The target is a lysozyme from an unclassified tailed bacteriophage of the class Caudoviricetes, and the sequence shown may be only one domain of the protein. Its binding site joins a face of β-strands to a neighbouring helix, mixing aromatic and aliphatic surface with charged groups. The structures and binding effects described here, however plausible, are computed predictions and not measurements.

Target sequence: MKKTHIIVHCSDTPHSMKVTVGHLYQWHVVENGWSAIGYAYFIDQAGLTYKCRDLDGDGDVEDEIGAHARGFNRGSIGVCLEGRGTYTAEQLDALEFLLDDIRSRHGIPLDNVIGHRDVDPHKECPMMDVHKFVRRRG

Starting binder, 86 residues: MIKGLFKGLNKSEISKELKKEIKKIRKDEKLTESEKDGKIMAIVYFGFSENGISDKEIGKFFNKNVPDLVFPPGIAKRLVKKYILN

Predicted structure:
Amino acid sequence: MKKTHIIVHCSDTPHSMKVTVGHLYQWHVVENGWSAIGYAYFIDQAGLTYKCRDLDGDGDVEDEIGAHARGFNRGSIGVCLEGRGTYTAEQLDALEFLLDDIRSRHGIPLDNVIGHRDVDPHKECPMMDVHKFVRRRG
Amino acid sequence: MIKGLFKGLNKSEISKELKKEIKKIRKDEKLTESEKDGKIMAIVYFGFSENGISDKEIGKFFNKNVPDLVFPPGIAKRLVKKYILN
């Protein structure tokens, strides 16, 4: 499947709440009944980036159809930030690296790196201006 | 201290010592899971890069032995400063 977009999400949780890939598994797989976690990647408050959605066990989380943005899952790679709206410097550095890496490997232009709120009018997630973020280099 | 642990070792010897250190970190009940993962990334990068092993080769070791994490060399270098060289 050709990937044309990256969609940035957040866990929409308070900064005092620790969210792990295990919590995402609990919510998406156990409670929602999904076949795997809906995002390809998760970036915690320490700036560590985890691989989440590996349906066939091959370690390639990007070749699967995600479950993160209704109507856009097929052609996009989902990236989730721990928290809501205010992110650590470590998280933002990790996000910048990951977005650059994915864009280079898939040929995705900056205009196609967007937030969940940019494709779903009912969402505020990730409560940041992703368009401005990816262009913050001087 | 970790600083001298890898000095003068070849790639195979570094790998052997890193696997031991990773096991120690994973068993450390004083650390959160995030702290464990950050220290692991730091020590892997430090052990190899101090001995001139390329980021590409470090990434291969990391992907084989710590498959749940993405390995960004720039971030790993910062974590070395935080956990190893401070």

The binder's third helix and its loop around position 70 meet the target's strands near Thr49, Tyr50 and Lys51, while its fifth helix faces the target's helix near Asp93, Ala94 and Phe97. Each round makes one mutation in the binder and compares it with the baseline, the best design so far.

The first round makes Ile75Ser in the fifth helix, where isoleucine rests against the target's Ala94. Predicted binding is much weaker. Serine only grazes Ala94 and the nearby Gly47, Glu90 and Asp93, and is probably too small and polar to cover this patch.

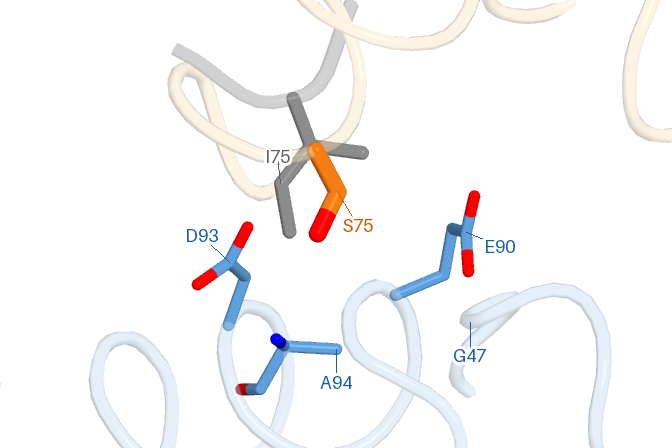
Ile75Ser beside the target's Gly47, Glu90, Asp93 and Ala94, with the old side chain gray, the new one orange and the target's residues blue. In every panel, a dashed line is a polar contact in that particular model; the text goes by what most predictions agree on, which may be fewer bonds.

Pro67Trp replaces a loop proline that lightly brushes the target's Lys51. The variant ranks far worse, and the model cannot place it reliably on the target. The bulky indole may be hard to accommodate, though no dependable contacts are available to test that idea.

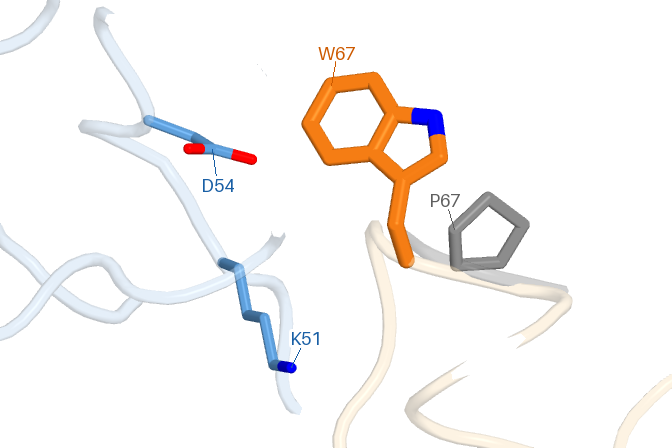
Pro67Trp with the target's Lys51 and Asp54.

In the third helix, Ser34Met removes a hydroxyl that hydrogen bonds to the target's Asp44. It ranks worse. Methionine merely skims the target's Lys18, Asp44, Ala46 and Leu48, and added packing by the binder's Met41 and Ile75 does not compensate. A small polar residue seems better suited to a place beside a carboxylate.

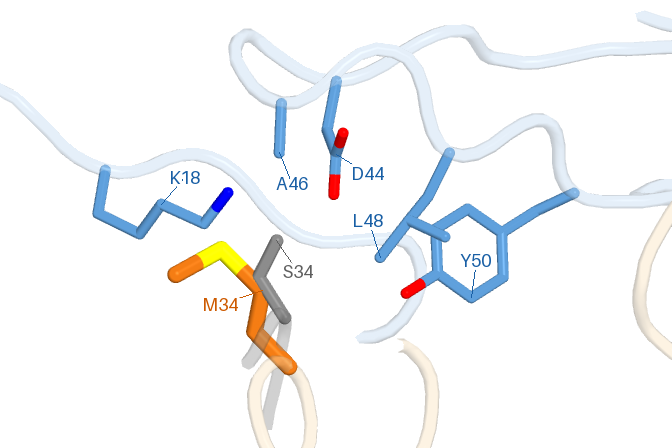
Ser34Met with the target's Lys18, Asp44, Ala46, Leu48 and Tyr50.

Val70Gln alters a loop residue that nestles among the target's Tyr41, Thr49 and Lys51 and forms a backbone hydrogen bond with Thr49. The result is far weaker predicted binding. Glutamine keeps both interactions with Thr49 but loses Tyr41 and Lys51, suggesting that valine's compact, nonpolar shape matters beyond the backbone pairing.

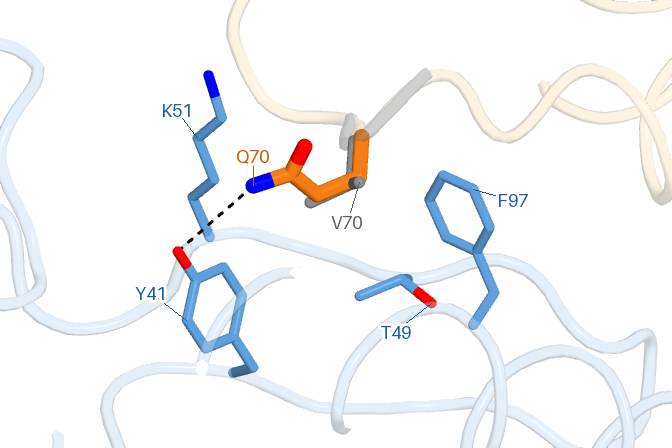
Val70Gln with the target's Tyr41, Thr49, Lys51 and Phe97.

The next round tries Met41Arg in the third helix, where methionine makes glancing contact with the target's Leu48. This design ranks much worse and has no trustworthy binding mode. So light a contact hardly explains the loss, but a charge may be poorly tolerated beside the leucine or within the binder's own fold.

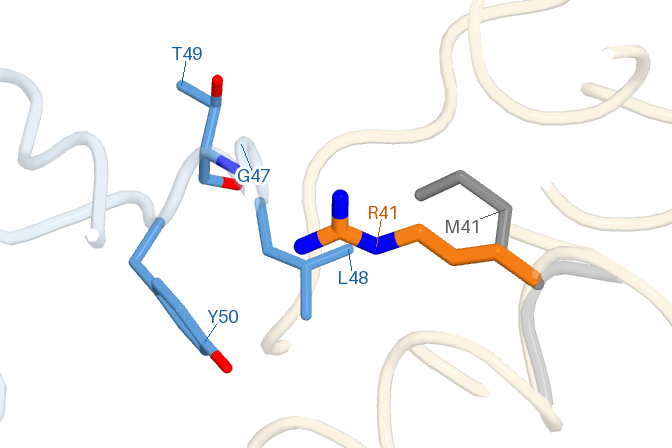
Met41Arg laid onto the earlier design's pose, with the target's Gly47, Leu48, Thr49 and Tyr50.

Leu79Met changes a residue of the fifth helix that also lies just within reach of the target's Leu48. The ranking is essentially unchanged, so leucine stays. Methionine sits more closely against Leu48, and the binder's Met41, Ile75 and Arg78 gain contacts too, yet the extra contact brings no evident benefit.

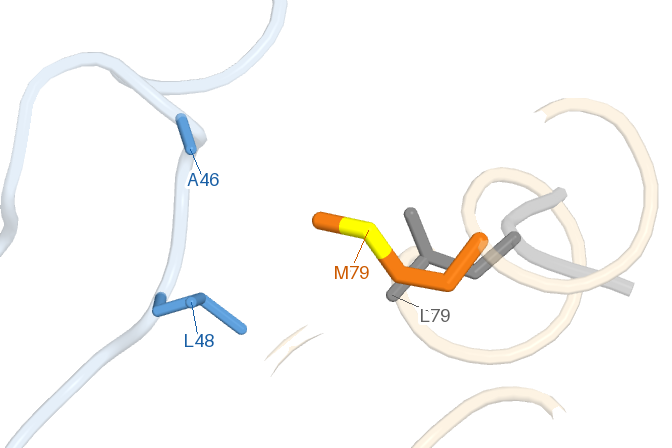
Leu79Met with the target's Ala46 and Leu48.

Asp37Glu lengthens an acidic side chain in the third helix that both lies against the target's Tyr50 and hydrogen bonds to it. Predicted binding is much weaker. Glutamate still touches the tyrosine, but the hydrogen bond is gone. The charge is the same, so the likely fault is an extra methylene that carries the carboxylate out of position.

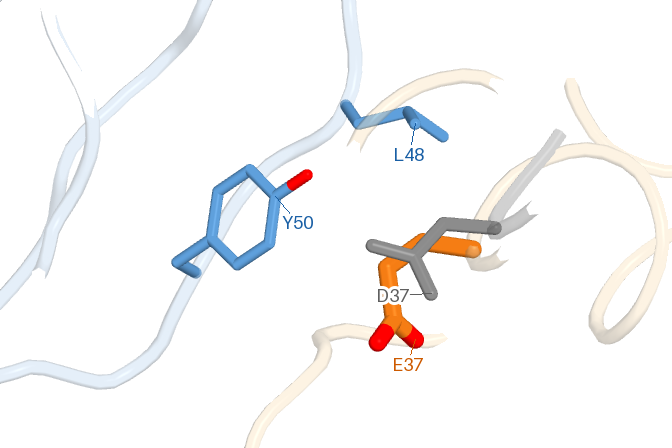
Asp37Glu with the target's Leu48 and Tyr50.

Asp68Tyr falls in the loop, where aspartate engages the target's Lys51 through a backbone-to-backbone hydrogen bond. The variant ranks better and becomes the baseline. The backbone bond survives, and the new ring settles against the target's Tyr50. Aromatic packing probably puts to use a side chain position that previously added little, although removing the charge may also help.

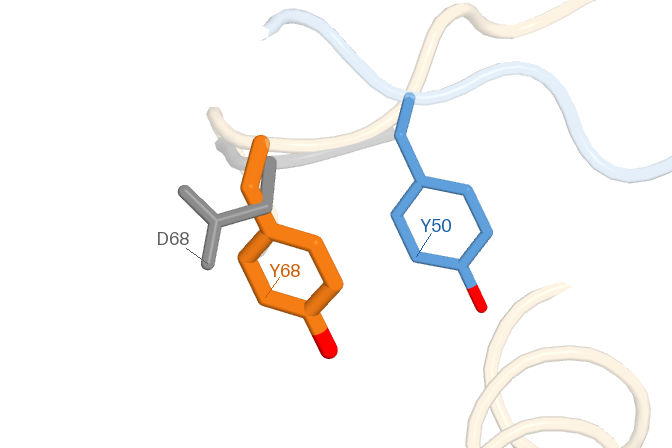
Asp68Tyr with the target's Tyr50.

With Tyr68 in place, Pro72Met replaces a loop proline that leans on the target's Phe97. Predicted binding is stronger, and this mutation is also carried forward. Methionine retains Phe97 and reaches Thr49, Ala94 and Leu98, apparently filling a largely nonpolar recess between the target's strand and helix. Nearby, the binder's Ile75 gains packing with the target's Gly47 and Glu90, and Arg78 gains a salt bridge to Glu90.

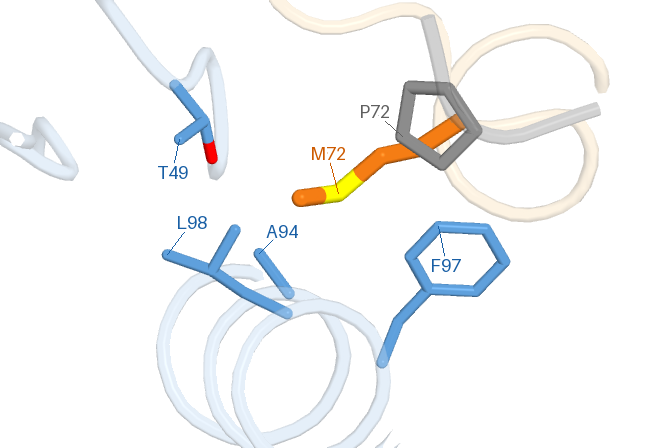
Pro72Met with the target's Thr49, Ala94, Phe97 and Leu98.

Val70Glu returns to the valine held among the target's Tyr41, Thr49 and Lys51. It ranks worse than the new baseline. Glutamate keeps the backbone bond and forms a salt bridge with Lys51, but it loses Tyr41 and approaches the like charge of the target's Asp101. The binder's Asn63 gains a hydrogen bond to Lys51 while Pro67 loses one, and Ile75 gives up its recent gains. As with glutamine, a longer polar side chain seems a poor substitute for valine's fit.

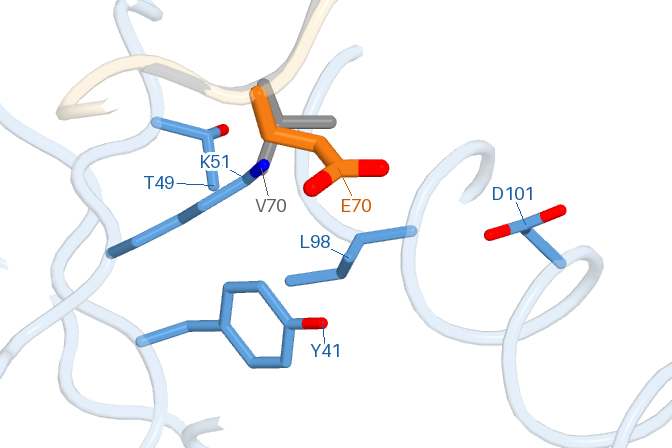
Val70Glu with the target's Tyr41, Thr49, Lys51, Leu98 and Asp101.

Leu79Gln puts an amide in place of the leucine that grazes the target's Leu48. Predicted binding holds about steady, and the baseline stands. Glutamine lies against Leu48 and hydrogen bonds to the backbone of the target's Ala46, while the binder's Ser34 loses its bond to Asp44. These changes may cancel, or none may carry much weight.

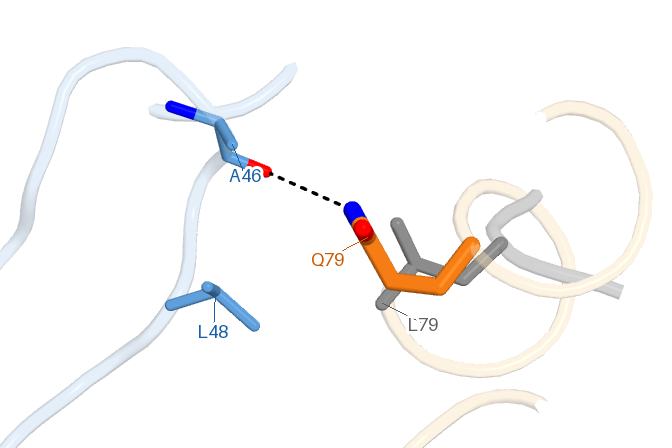
Leu79Gln with the target's Ala46 and Leu48.

Ile75Pro replaces an isoleucine that now spans the target's Gly47, Glu90 and Ala94. The design ranks worse. Proline holds only Ala94, and the binder's Arg78 loses its salt bridge to Glu90. Like serine, proline probably lacks the reach to cover this surface, and it may also disturb the helix.

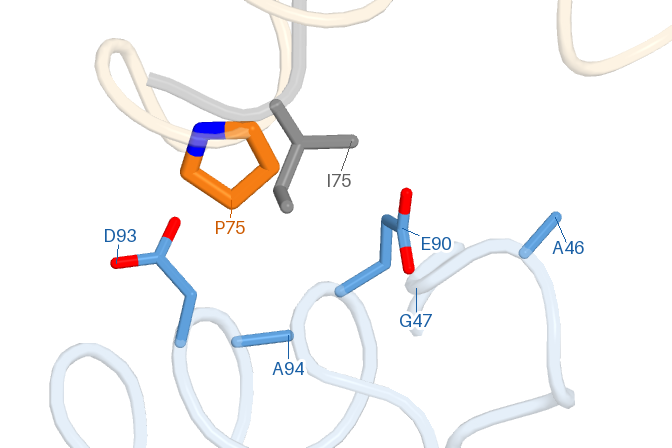
Ile75Pro with the target's Ala46, Gly47, Glu90, Asp93 and Ala94.

Gly74Thr adds a side chain in the fifth helix, at a position with no persistent contact with the target. It ranks about level with the baseline and is not kept. Threonine only brushes the target's Asp93, suggesting that there is room here but little for this side chain to grip.

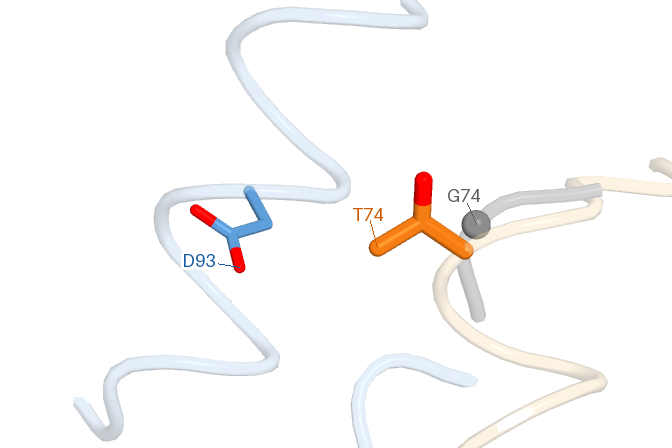
Gly74Thr with the target's Asp93.

Arg78Tyr removes the arginine that forms salt bridges with the target's Glu90 and Asp93. Predicted binding changes little, and arginine remains. Tyrosine rests against Glu90 instead. Its packing may offset the lost charge pairs, or those pairs may be worth little, as is common where water competes for them.

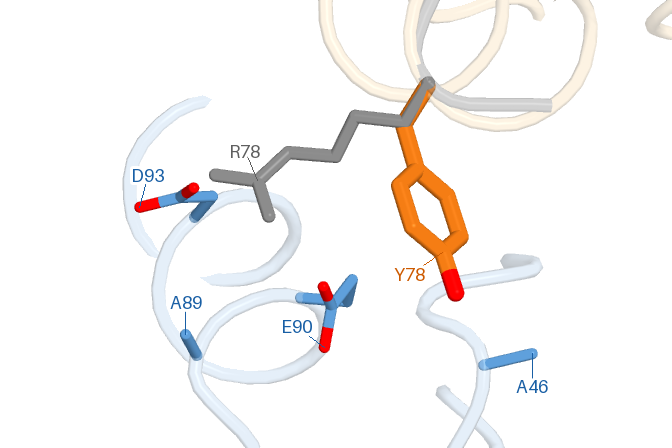
Arg78Tyr with the target's Ala46, Ala89, Glu90 and Asp93.

Leu79Thr shortens the side chain that lightly meets the target's Leu48. The ranking stays much the same, leaving the baseline in place. Threonine makes no lasting contact with the target. Taken with methionine and glutamine, it suggests that position 79 is peripheral, since neither adding nor removing contact has much effect.

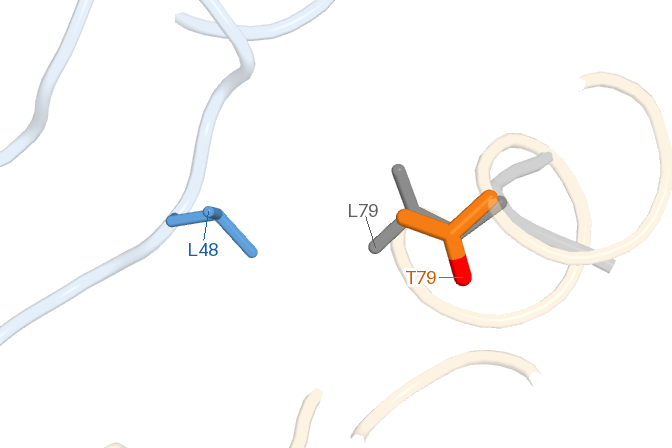
Leu79Thr with the target's Leu48.

Tyr68His exchanges the ring that lies against the target's Tyr50, at the position whose backbone pairs with Lys51. Predicted binding is comparable, and tyrosine is retained. Histidine preserves both interactions, which suggests that a flat ring is the useful feature and that tyrosine's hydroxyl is dispensable.

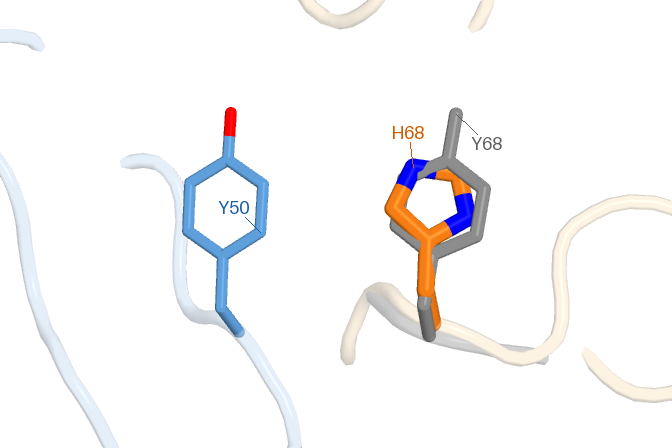
Tyr68His with the target's Tyr50.

Leu69Asp changes the adjacent loop residue, which also presses against the target's Tyr50. The variant ranks far worse, and its placement on the target becomes uncertain. A plausible cause is that a carboxylate both removes nonpolar packing and is costly to shield from water between the residues that pair with the target's strand.

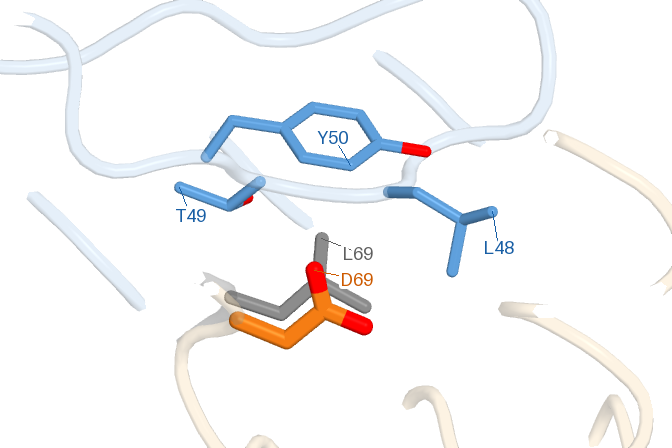
Leu69Asp with the target's Leu48, Thr49 and Tyr50.

Pro67Glu replaces the proline whose backbone, in the current baseline, hydrogen bonds to the target's Lys51. There is no appreciable change in rank, and proline stays. Glutamate keeps the same backbone bond. Proline's rigidity therefore seems unnecessary here, and the earlier loss with tryptophan more likely reflects that residue's bulk, although it was tested on a different baseline.

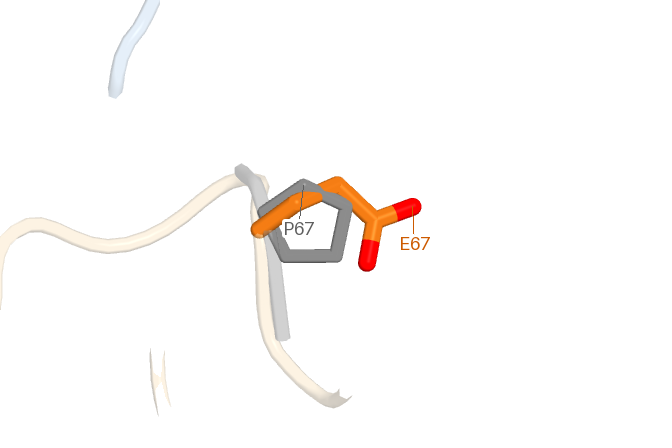
Pro67Glu, with no target residue close enough to be drawn.

The best design overall carries Asp68Tyr and Pro72Met. It ranks better than the starting binder, and its interface is predicted with confidence.

Final binder sequence: MIKGLFKGLNKSEISKELKKEIKKIRKDEKLTESEKDGKIMAIVYFGFSENGISDKEIGKFFNKNVPYLVFMPGIAKRLVKKYILN

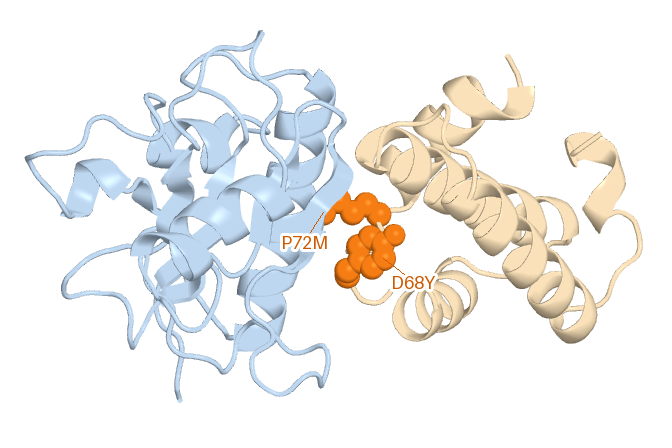
The whole final complex, with the target pale blue, the binder pale orange and the side chains that differ from the start shown as orange spheres.

The predictions favor a binder whose loop pairs with the target's strand, through the backbone of positions 68 and 70, and surrounds that pairing with well-fitted side chains. They favor an aromatic ring at 68 and leucine at 69 against the target's Tyr50, a compact valine at 70 beside Tyr41, and a long, flexible nonpolar residue such as methionine at 72, reaching Phe97 and Leu98. In the binder's helices, they favor isoleucine at 75 over the target's Ala94, methionine at 41 beside Leu48, and short polar groups at the right distance from their partners: Asp37 for the target's Tyr50 and, less certainly, Ser34 for its Asp44.

Binder positions 74, 78 and 79 tolerate the substitutions tried, and 67 accepts glutamate. The changes to avoid are arginine at 41, aspartate at 69, long polar residues at 70, shorter side chains at 75, tryptophan at 67, and longer side chains at 34 or 37. On this surface, predicted binding gains from closer packing by the loop, while a new salt bridge or hydrogen bond does not by itself make a design rank better.